Interviewer: The target is a bacterial DUF4265 domain-containing protein: MNKMKKDKHIKVLFHLEQDEDGYPPFSIEGLWCKKASNDTYIVDNVPFYTYGISLGDEICVTEEDGEYHFQSIVNPSGNSTLRVHFNDKRMQMVRDKLLDMGCKVEISNLPSFVSINVPQEVSLKVVEDVLTNMQKECDSLAYEHGVVRQNIS

The starting design is a 77-residue minibinder: RHYLVSPGSHLFEPVDEDLTEEEIGRIVARRLRLNAEVFRELREAKGPEEMSPEEFEEFMREYRREVRRRRRERARQ

Here is the predicted structure of the unmutated complex.
């Protein structure tokens, strides 16, 4: 396991509301965030279940009993978030391609499920084309948008 | 009280501590597959034109309504 990134990182709890079918199957996703100013933090994880949040977002938090809770976005980053589920060994090829393009990929304890950060300088359309081209070869690949911070074409 | 923790950083609190990792994986797979199917169909119907962030938000609202509709339909089966 990598160490916490710096002594200035805190874990911010994002409370997740389940829909009528119980999705997502988690009530909280904890994301590492680093201090930006007296009252704000920068998201330093790529979310798996939280919607509307991406790596690099500047956020406000509240503190209660030593825990930090997400309150609101102060300054959204230009980063977009995708999530990919692909129960196939070719997932390694997908991850490697996205890394080569300049994306970040985070791996969950579910090896078939990854979160993707698409930075502003990497075309979201090109990333999506990689995913859909692989989906044409094997239709078990699926992806979704966590948040979009680019124009979609 | 079992957390699903990604390598290096994440903390996840499950809503149901009795769900296994395999069961969670199937839940995620099923939802993303449905989401992807609906997104693809609606995106194709929209056409090739670029969407602004505001146009995309409206598209996403339609997408979410359709996902919800199909989930409810499948639940009645």
């Amino acid at each position: 396991m990598n160490k916490m990134k710096k002594d200035k990182h805190i874990k911010v709890l994002f409370h997740l509301e389940q829909d009528e079918d119980g999705y997502p199957p988690f009530s909280i996703e904890g994301l590492w965030c680093k201090k930006a100013s007296n009252d704000t933090y920068i998201v330093d994880n790529v979310p798996f279940y939280t919607y509307g949040i991406s790596l690099g977002d500047e956020i406000c938090v509240t503190e209660e009993d030593g825990e930090y809770h997400f309150q609101s976005i102060v300054n959204p980053s230009g980063n977009s978030t995708l999530r990919v589920h692909f129960n196939d060994k070719r997932m390694q090829m997908v991850r490697d391609k996205l890394l080569d393009m300049g994306c970040k990929v985070e791996i969950s304890n579910l090896p078939s499920f990854v979160s993707i950060n698409v930075p502003q300088e990497v075309s979201l359309k090109v990333v999506e084309d990689v995913l859909t081209n692989m989906q044409k070869e094997c239709d078990s690949l699926a992806y979704e948008h966590g948040v979009v911070r680019q124009n979609i074409s | 009280r079992h957390y699903l923790v990604s390598p290096g950083s994440h903390l996840f609190e499950p809503v149901d501590e009795d769900l296994t990792e395999e069961e969670i994986g199937r839940i995620v797979a099923r939802r993303l597959r449905l989401n992807a199917e609906v997104f693809r169909e609606l995106r194709e119907a929209k056409g090739p034109e670029e969407m602004s962030p505001e146009e995309f938000e409206e598209f996403m609202r339609e997408y979410r309504r359709e996902v919800r509709r199909r989930r409810r339909e499948r639940a009645r089966q």

Where do they meet?

Designer: The binder's second strand pairs with the target strand around Ser27 to Gly30. Its first helix crosses target Phe26, Phe113 and Glu144, and its second reaches from the target's tail to an acidic loop at Asp19 to Asp21. All structures and outcomes here are computed predictions, plausible but unmeasured.

Interviewer: The first candidate is R71A. Binder Arg71, in the second helix, forms salt bridges with target Asp19 and Asp21. Should this bind worse than the start?

Designer: No, it is predicted to bind better, and becomes the current lead. Ala71 rests against Asp21, while binder Arg72 and Ala75 settle onto target Glu20. A small side chain may let the helix fit the loop more closely.

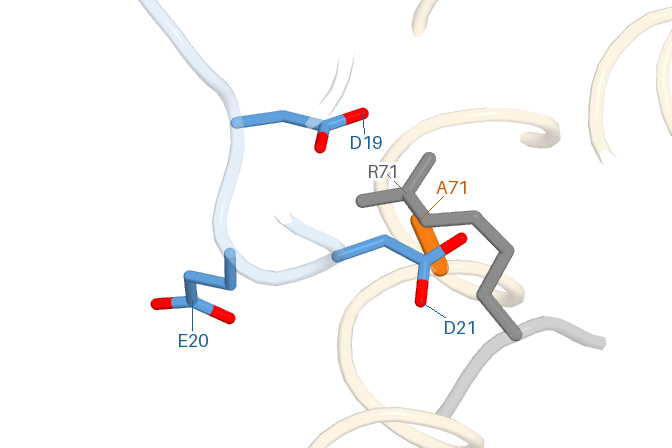
R71A beside target Asp19, Glu20 and Asp21, with the old side chain gray, the new one orange and target residues blue. In every panel, a dashed line is a polar contact in that particular model; some don't hold up in repeat predictions, and the text doesn't count them.

Interviewer: In the second strand, binder Ser9 makes backbone hydrogen bonds to target Lys11 and Trp32. Would S9G lose grip?

Designer: No, its predicted grip tightens, so it is kept. Gly9 retains only the Lys11 bond, but binder Leu4 now meets target Phe26, and binder Val28 meets target Leu110. Glycine's backbone freedom may help the binder seat itself.

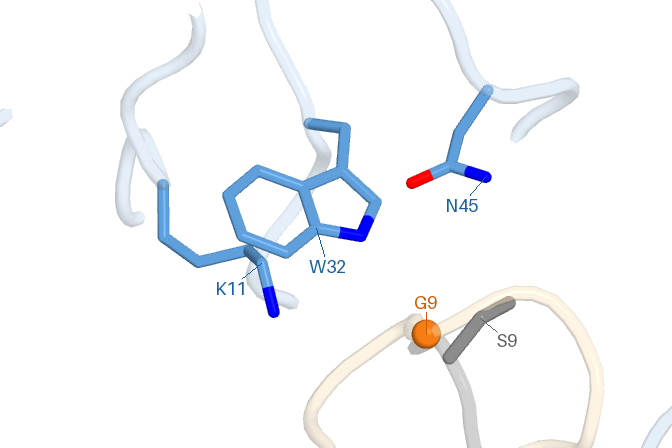
S9G with target Lys11, Trp32 and Asn45.

Interviewer: In the second helix, binder Tyr63 grazes target Glu144, and binder Arg72 pairs with target Glu20. Do Y63M and R72D together damage the interface?

Designer: No, binding is expected to hold, and the lead stays. Met63 has no lasting target contact, and Asp72 puts a like charge near Glu20. The contacts don't explain why that is tolerated.

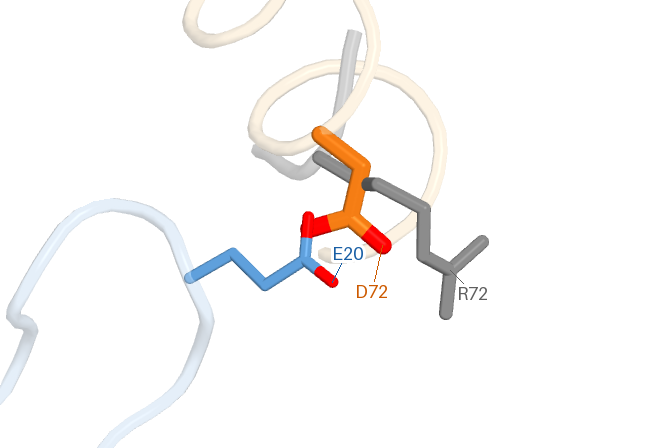
R72D with target Glu20.

Interviewer: Binder Leu4, in the first strand, touches target Phe26, while Arg68 in the second helix forms a salt bridge with target Asp19. Should I expect L4I with R68L to boost binding?

Designer: No, expect little change, so neither is kept. Ile4 shifts to target Asn109, and Leu68 lies against Asp19. New packing may offset what is lost.

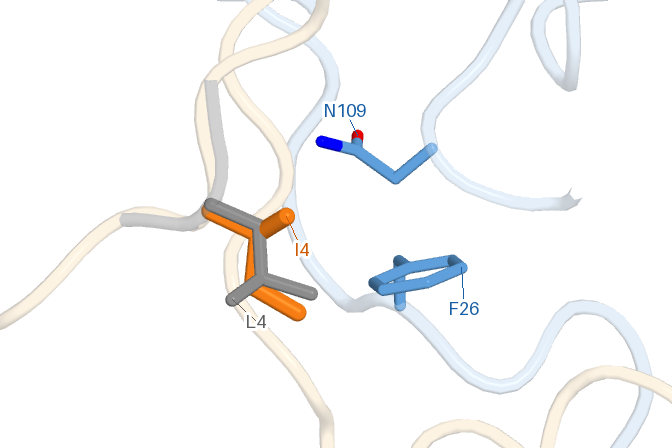
L4I with target Phe26 and Asn109.

Interviewer: Binder Leu11, on the pairing strand, lies against target Lys11 and Gly30, while Arg40 in the first helix only brushes target Gln135. Should L11G with R40I bind worse than the current lead?

Designer: Yes, the prediction is worse, and both are dropped. Gly11 preserves the backbone bond to Gly30 but loses the packing, and Ile40 remains marginal. I suspect the glycine, which also tends to destabilize strands, but neither mutation appears alone.

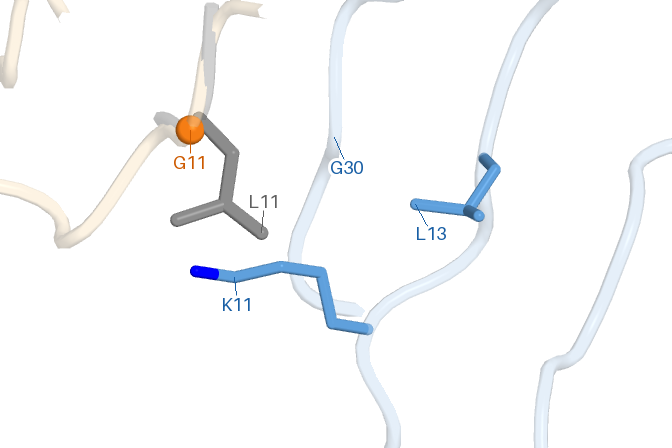
L11G with target Lys11, Leu13 and Gly30.

Interviewer: Binder Pro14 ends the pairing strand against target Phe26, and Gly25 in the first helix skims target His85 and Leu110. Would P14I with G25Y lose grip?

Designer: No, the modelled grip is similar, and the lead stands. Ile14 still covers Phe26, while Tyr25 contacts Leu110 and hydrogen-bonds to His85. Extra contacts need not bring a net gain.

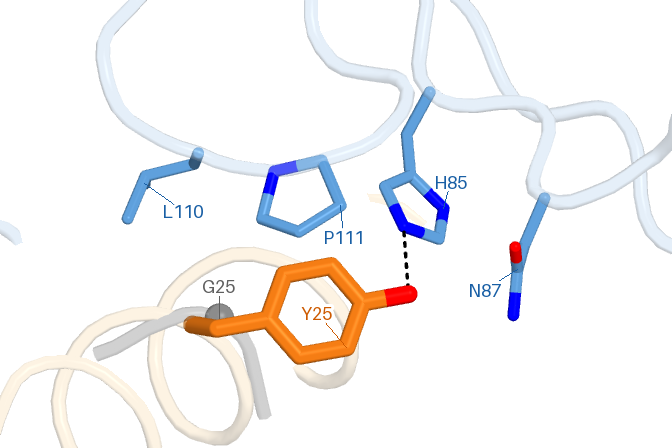
G25Y with target His85, Asn87, Leu110 and Pro111.

Interviewer: Binder Val5, in the first strand, has no consistent target partner. Does V5A damage the interface?

Designer: No, predicted binding holds, though the mutation isn't adopted. Ala5 just grazes target Asn109, so this side chain probably contributes little.

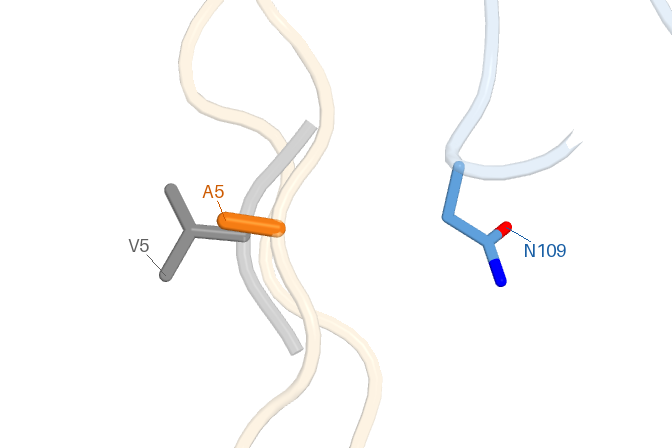
V5A with target Asn109.

Interviewer: Binder Arg31, in the first helix, forms salt bridges with target Asp19 and Asp21 and touches Tyr23. Binder Phe56, in the second, rests on target Val148 and Ile152. Should I expect a boost from R31L with F56L?

Designer: Yes, a boost is predicted, and both join the current lead. Leu31 lies against Asp21 and Tyr23, while Leu56 meets target Val148, Gln150 and Asn151. Binder Phe39 and Arg43 pick up Ile152. Repacking may outweigh the lost salt bridges, but I can't credit either mutation separately.

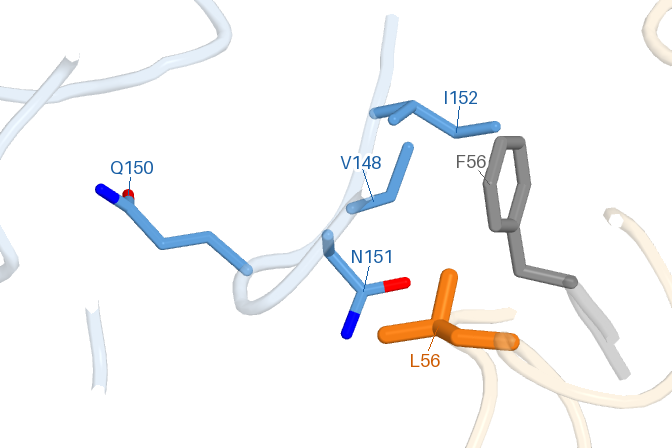
F56L with target Val148, Gln150, Asn151 and Ile152.

Interviewer: Binder Phe39, in the first helix, sits against target His145 and Ile152. Should F39T bind worse?

Designer: Yes, far worse in the prediction, so phenylalanine stays. Thr39 touches target Tyr143 and His145 but no longer reaches Ile152. A short, polar side chain probably cannot fill the ring's space, and threonine suits helices less well.

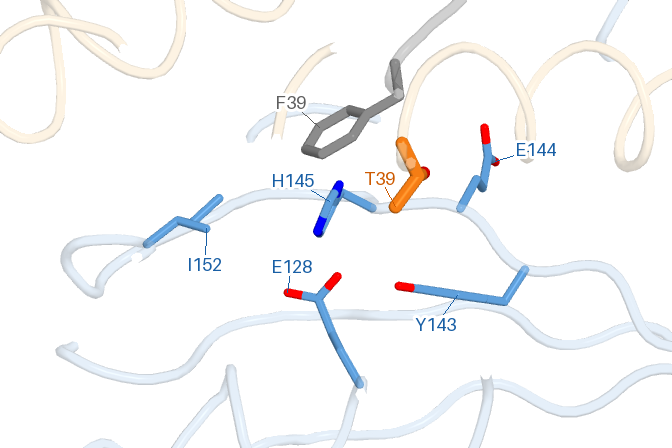
F39T with target Tyr143, Glu144, His145 and Ile152.

Interviewer: Binder Glu50, in the loop between the helices, pairs with target Lys125 and touches Asn151. Binder Leu56 contacts target Val148, Gln150 and Asn151. Would E50R with L56I loosen the grip?

Designer: No, the computed grip is about the same, and neither is kept. Arg50 retains only Asn151, while Ile56 keeps Val148 and Asn151. The remaining packing appears sufficient.

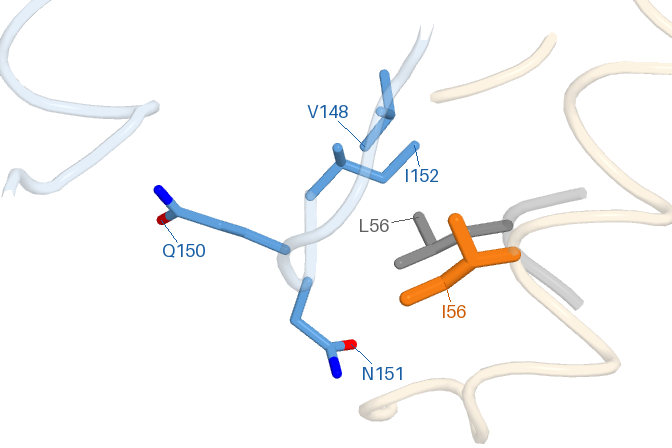
L56I with target Val148, Gln150, Asn151 and Ile152.

Interviewer: Does E50L alone, replacing that partner of target Lys125 with a hydrophobic residue, damage the interface?

Designer: No, binding is expected to hold, leaving the lead unchanged. Leu50 still touches target Asn151. The salt bridge may be worth little, as is common where water competes for the charges.

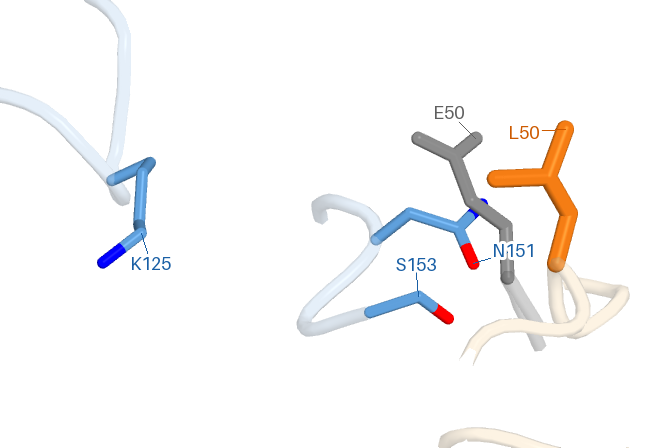
E50L with target Lys125, Asn151 and Ser153.

Interviewer: E50N swaps the same glutamate for a shorter, neutral amide. Should I expect a boost?

Designer: No, expect no real change, and the lead stays. Asn50 also keeps target Asn151 without the salt bridge, suggesting that this contact needs no particular chemistry.

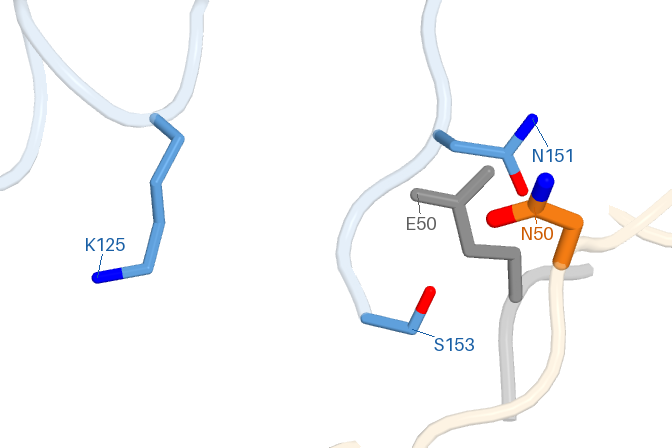
E50N with target Lys125, Asn151 and Ser153.

Interviewer: Binder His10, on the pairing strand, nestles among target Leu31, Asn45, Phe48 and Glu106 and bonds to the backbone of Val46. Should H10N bind worse?

Designer: No, it is predicted to match the current lead, which keeps histidine. Asn10 retains Asn45, Val46 and Phe48, and adds hydrogen bonds to target Glu29 and Asn45. Those may compensate for the reduced packing.

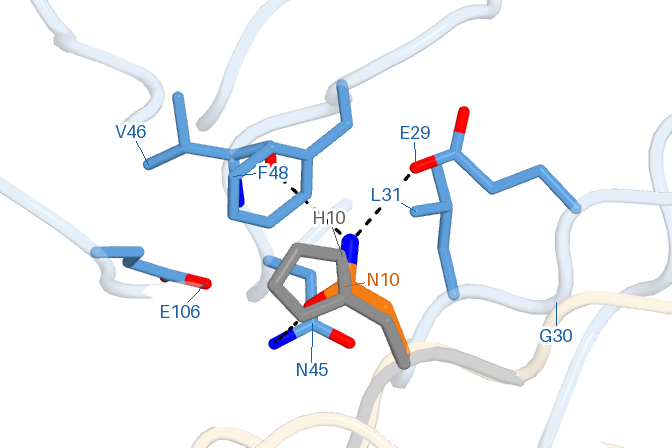
H10N with target Glu29, Leu31, Asn45, Val46, Phe48 and Glu106.

Interviewer: In the current lead, binder Tyr63 hydrogen-bonds to target Glu144, and binder Arg72 leans on target Glu20. Would Y63R with R72K lose grip?

Designer: Yes, the predicted grip loosens greatly, and both are dropped. Arg63 only skims target Tyr51, Glu144 and His145, Lys72 finds no stable partner, and binder Arg64 loses its salt bridge to Glu144. Since Y63M with R72D is tolerated in an earlier lead, neither original residue seems indispensable. A positive charge beside Arg64 may be the trouble, though this pair cannot establish that.

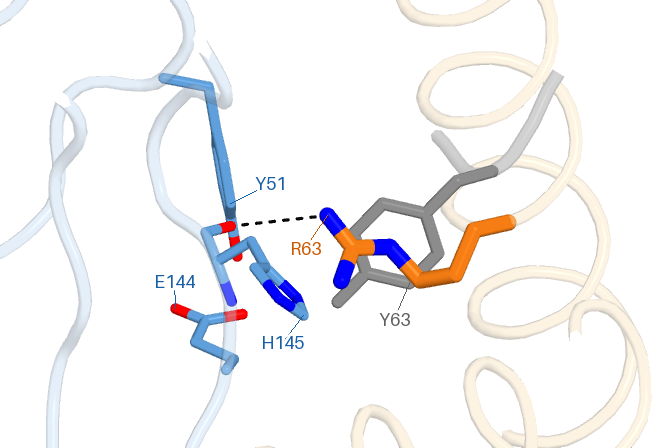
Y63R with target Tyr51, Glu144 and His145.

Interviewer: Back at binder Glu50, beside target Lys125 and Asn151, E50Q removes the charge but keeps the size. Does that damage the interface?

Designer: No, modelled binding holds, and the lead is unchanged. Gln50 keeps Asn151 and gives up the salt bridge, like the other replacements here.

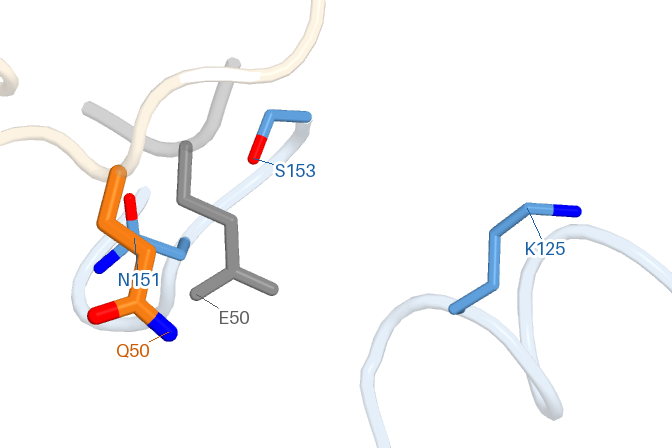
E50Q with target Lys125, Asn151 and Ser153.

Interviewer: Binder Met60, in the second helix, touches target His145 and Val148. Should I expect M60W to boost binding?

Designer: No, expect about the same, so methionine stays. Trp60 additionally reaches target Tyr51, Gly146 and Val147, but binder Tyr63 and Arg64 lose hydrogen bonds to the target. The larger ring may gain contact at its neighbours' expense.

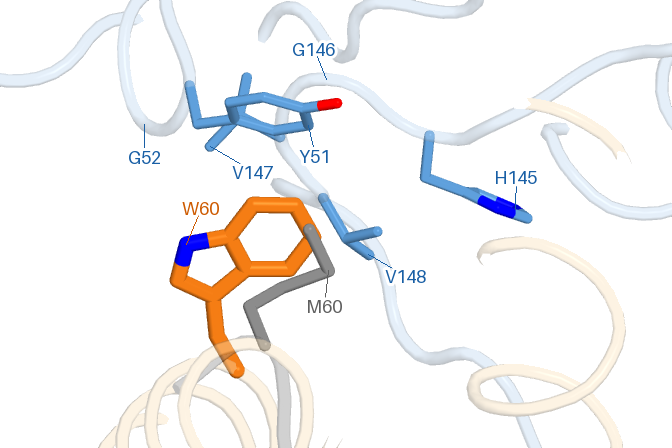
M60W with target Tyr51, His145, Gly146, Val147 and Val148.

Interviewer: Binder Pro7, in the loop between the strands, rests on target Ile107. Should P7E bind worse?

Designer: No, the prediction is much the same, and the lead stands. Glu7 hardly reaches Ile107, so that contact seems dispensable.

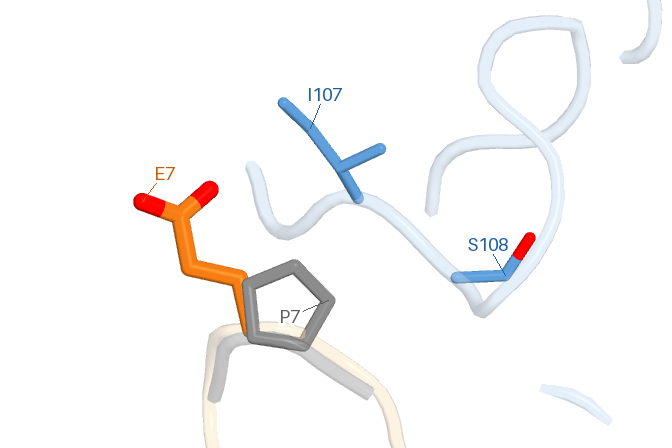
P7E with target Ile107 and Ser108.

Interviewer: Binder Gly9 hydrogen-bonds through its backbone to target Lys11. Would G9P lose grip?

Designer: Yes, its grip is predicted to loosen, so glycine stays. Pro9 bonds to target Trp32 instead, binder Gly8 loses its bond to target Asn45, and binder Leu4 leaves target Phe26. Proline's ring probably prevents a backbone shape that glycine adopts more easily than serine.

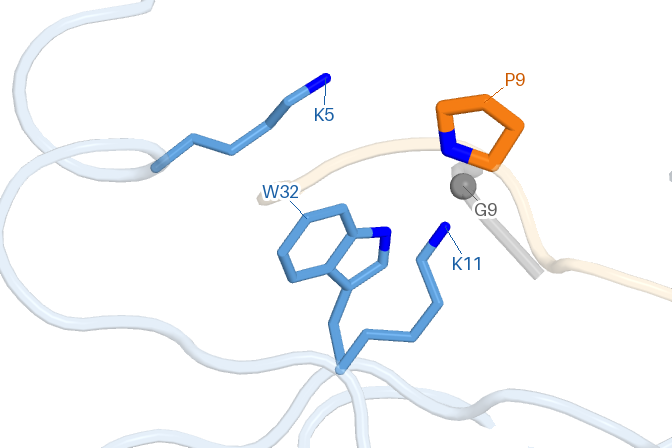
G9P with target Lys5, Lys11 and Trp32.

Interviewer: Which candidate comes out best overall?

Designer: The one carrying S9G, R31L, F56L and R71A. It is predicted to bind far better than the start, with a confidently modelled interface: RHYLVSPGGHLFEPVDEDLTEEEIGRIVARLLRLNAEVFRELREAKGPEEMSPEELEEFMREYRREVRRRARERARQ

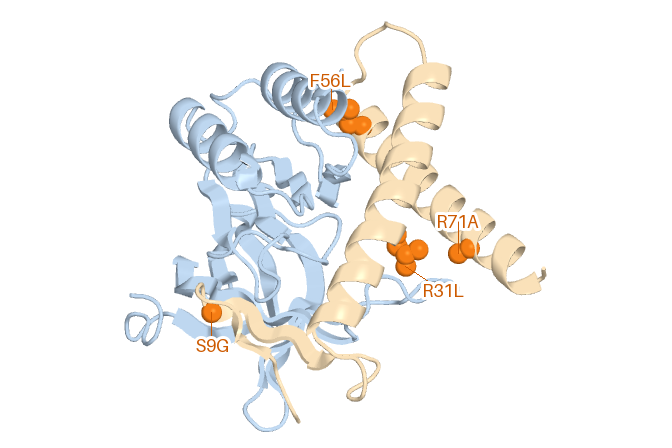
The final complex, with the target pale blue, the binder pale orange and side chains that differ from the start as orange spheres.

Interviewer: So what does this target want from a binder?

Designer: The predictions favor a paired strand supported by hydrophobic side chains: binder Leu11 against target Lys11, and binder Phe12 among target Phe26, Phe48 and Tyr49. In the first helix, binder Val28 and Leu32 cover target Phe113, though their role, like Phe12's, is inferred from contacts alone. The clearest preference is for a large hydrophobic ring at binder position 39, against target His145 and Ile152.

They also favor flexible glycine at binder position 9, small alanine at 71 beside the acidic loop, and leucines at 31 and 56, taken together. Close fit seems to count for more than charge pairing at that loop. Binder position 50 accepts varied chemistry, and extra bulk at 60 brings no predicted gain. The changes to avoid are proline at 9, threonine at 39, L11G with R40I, and Y63R with R72K.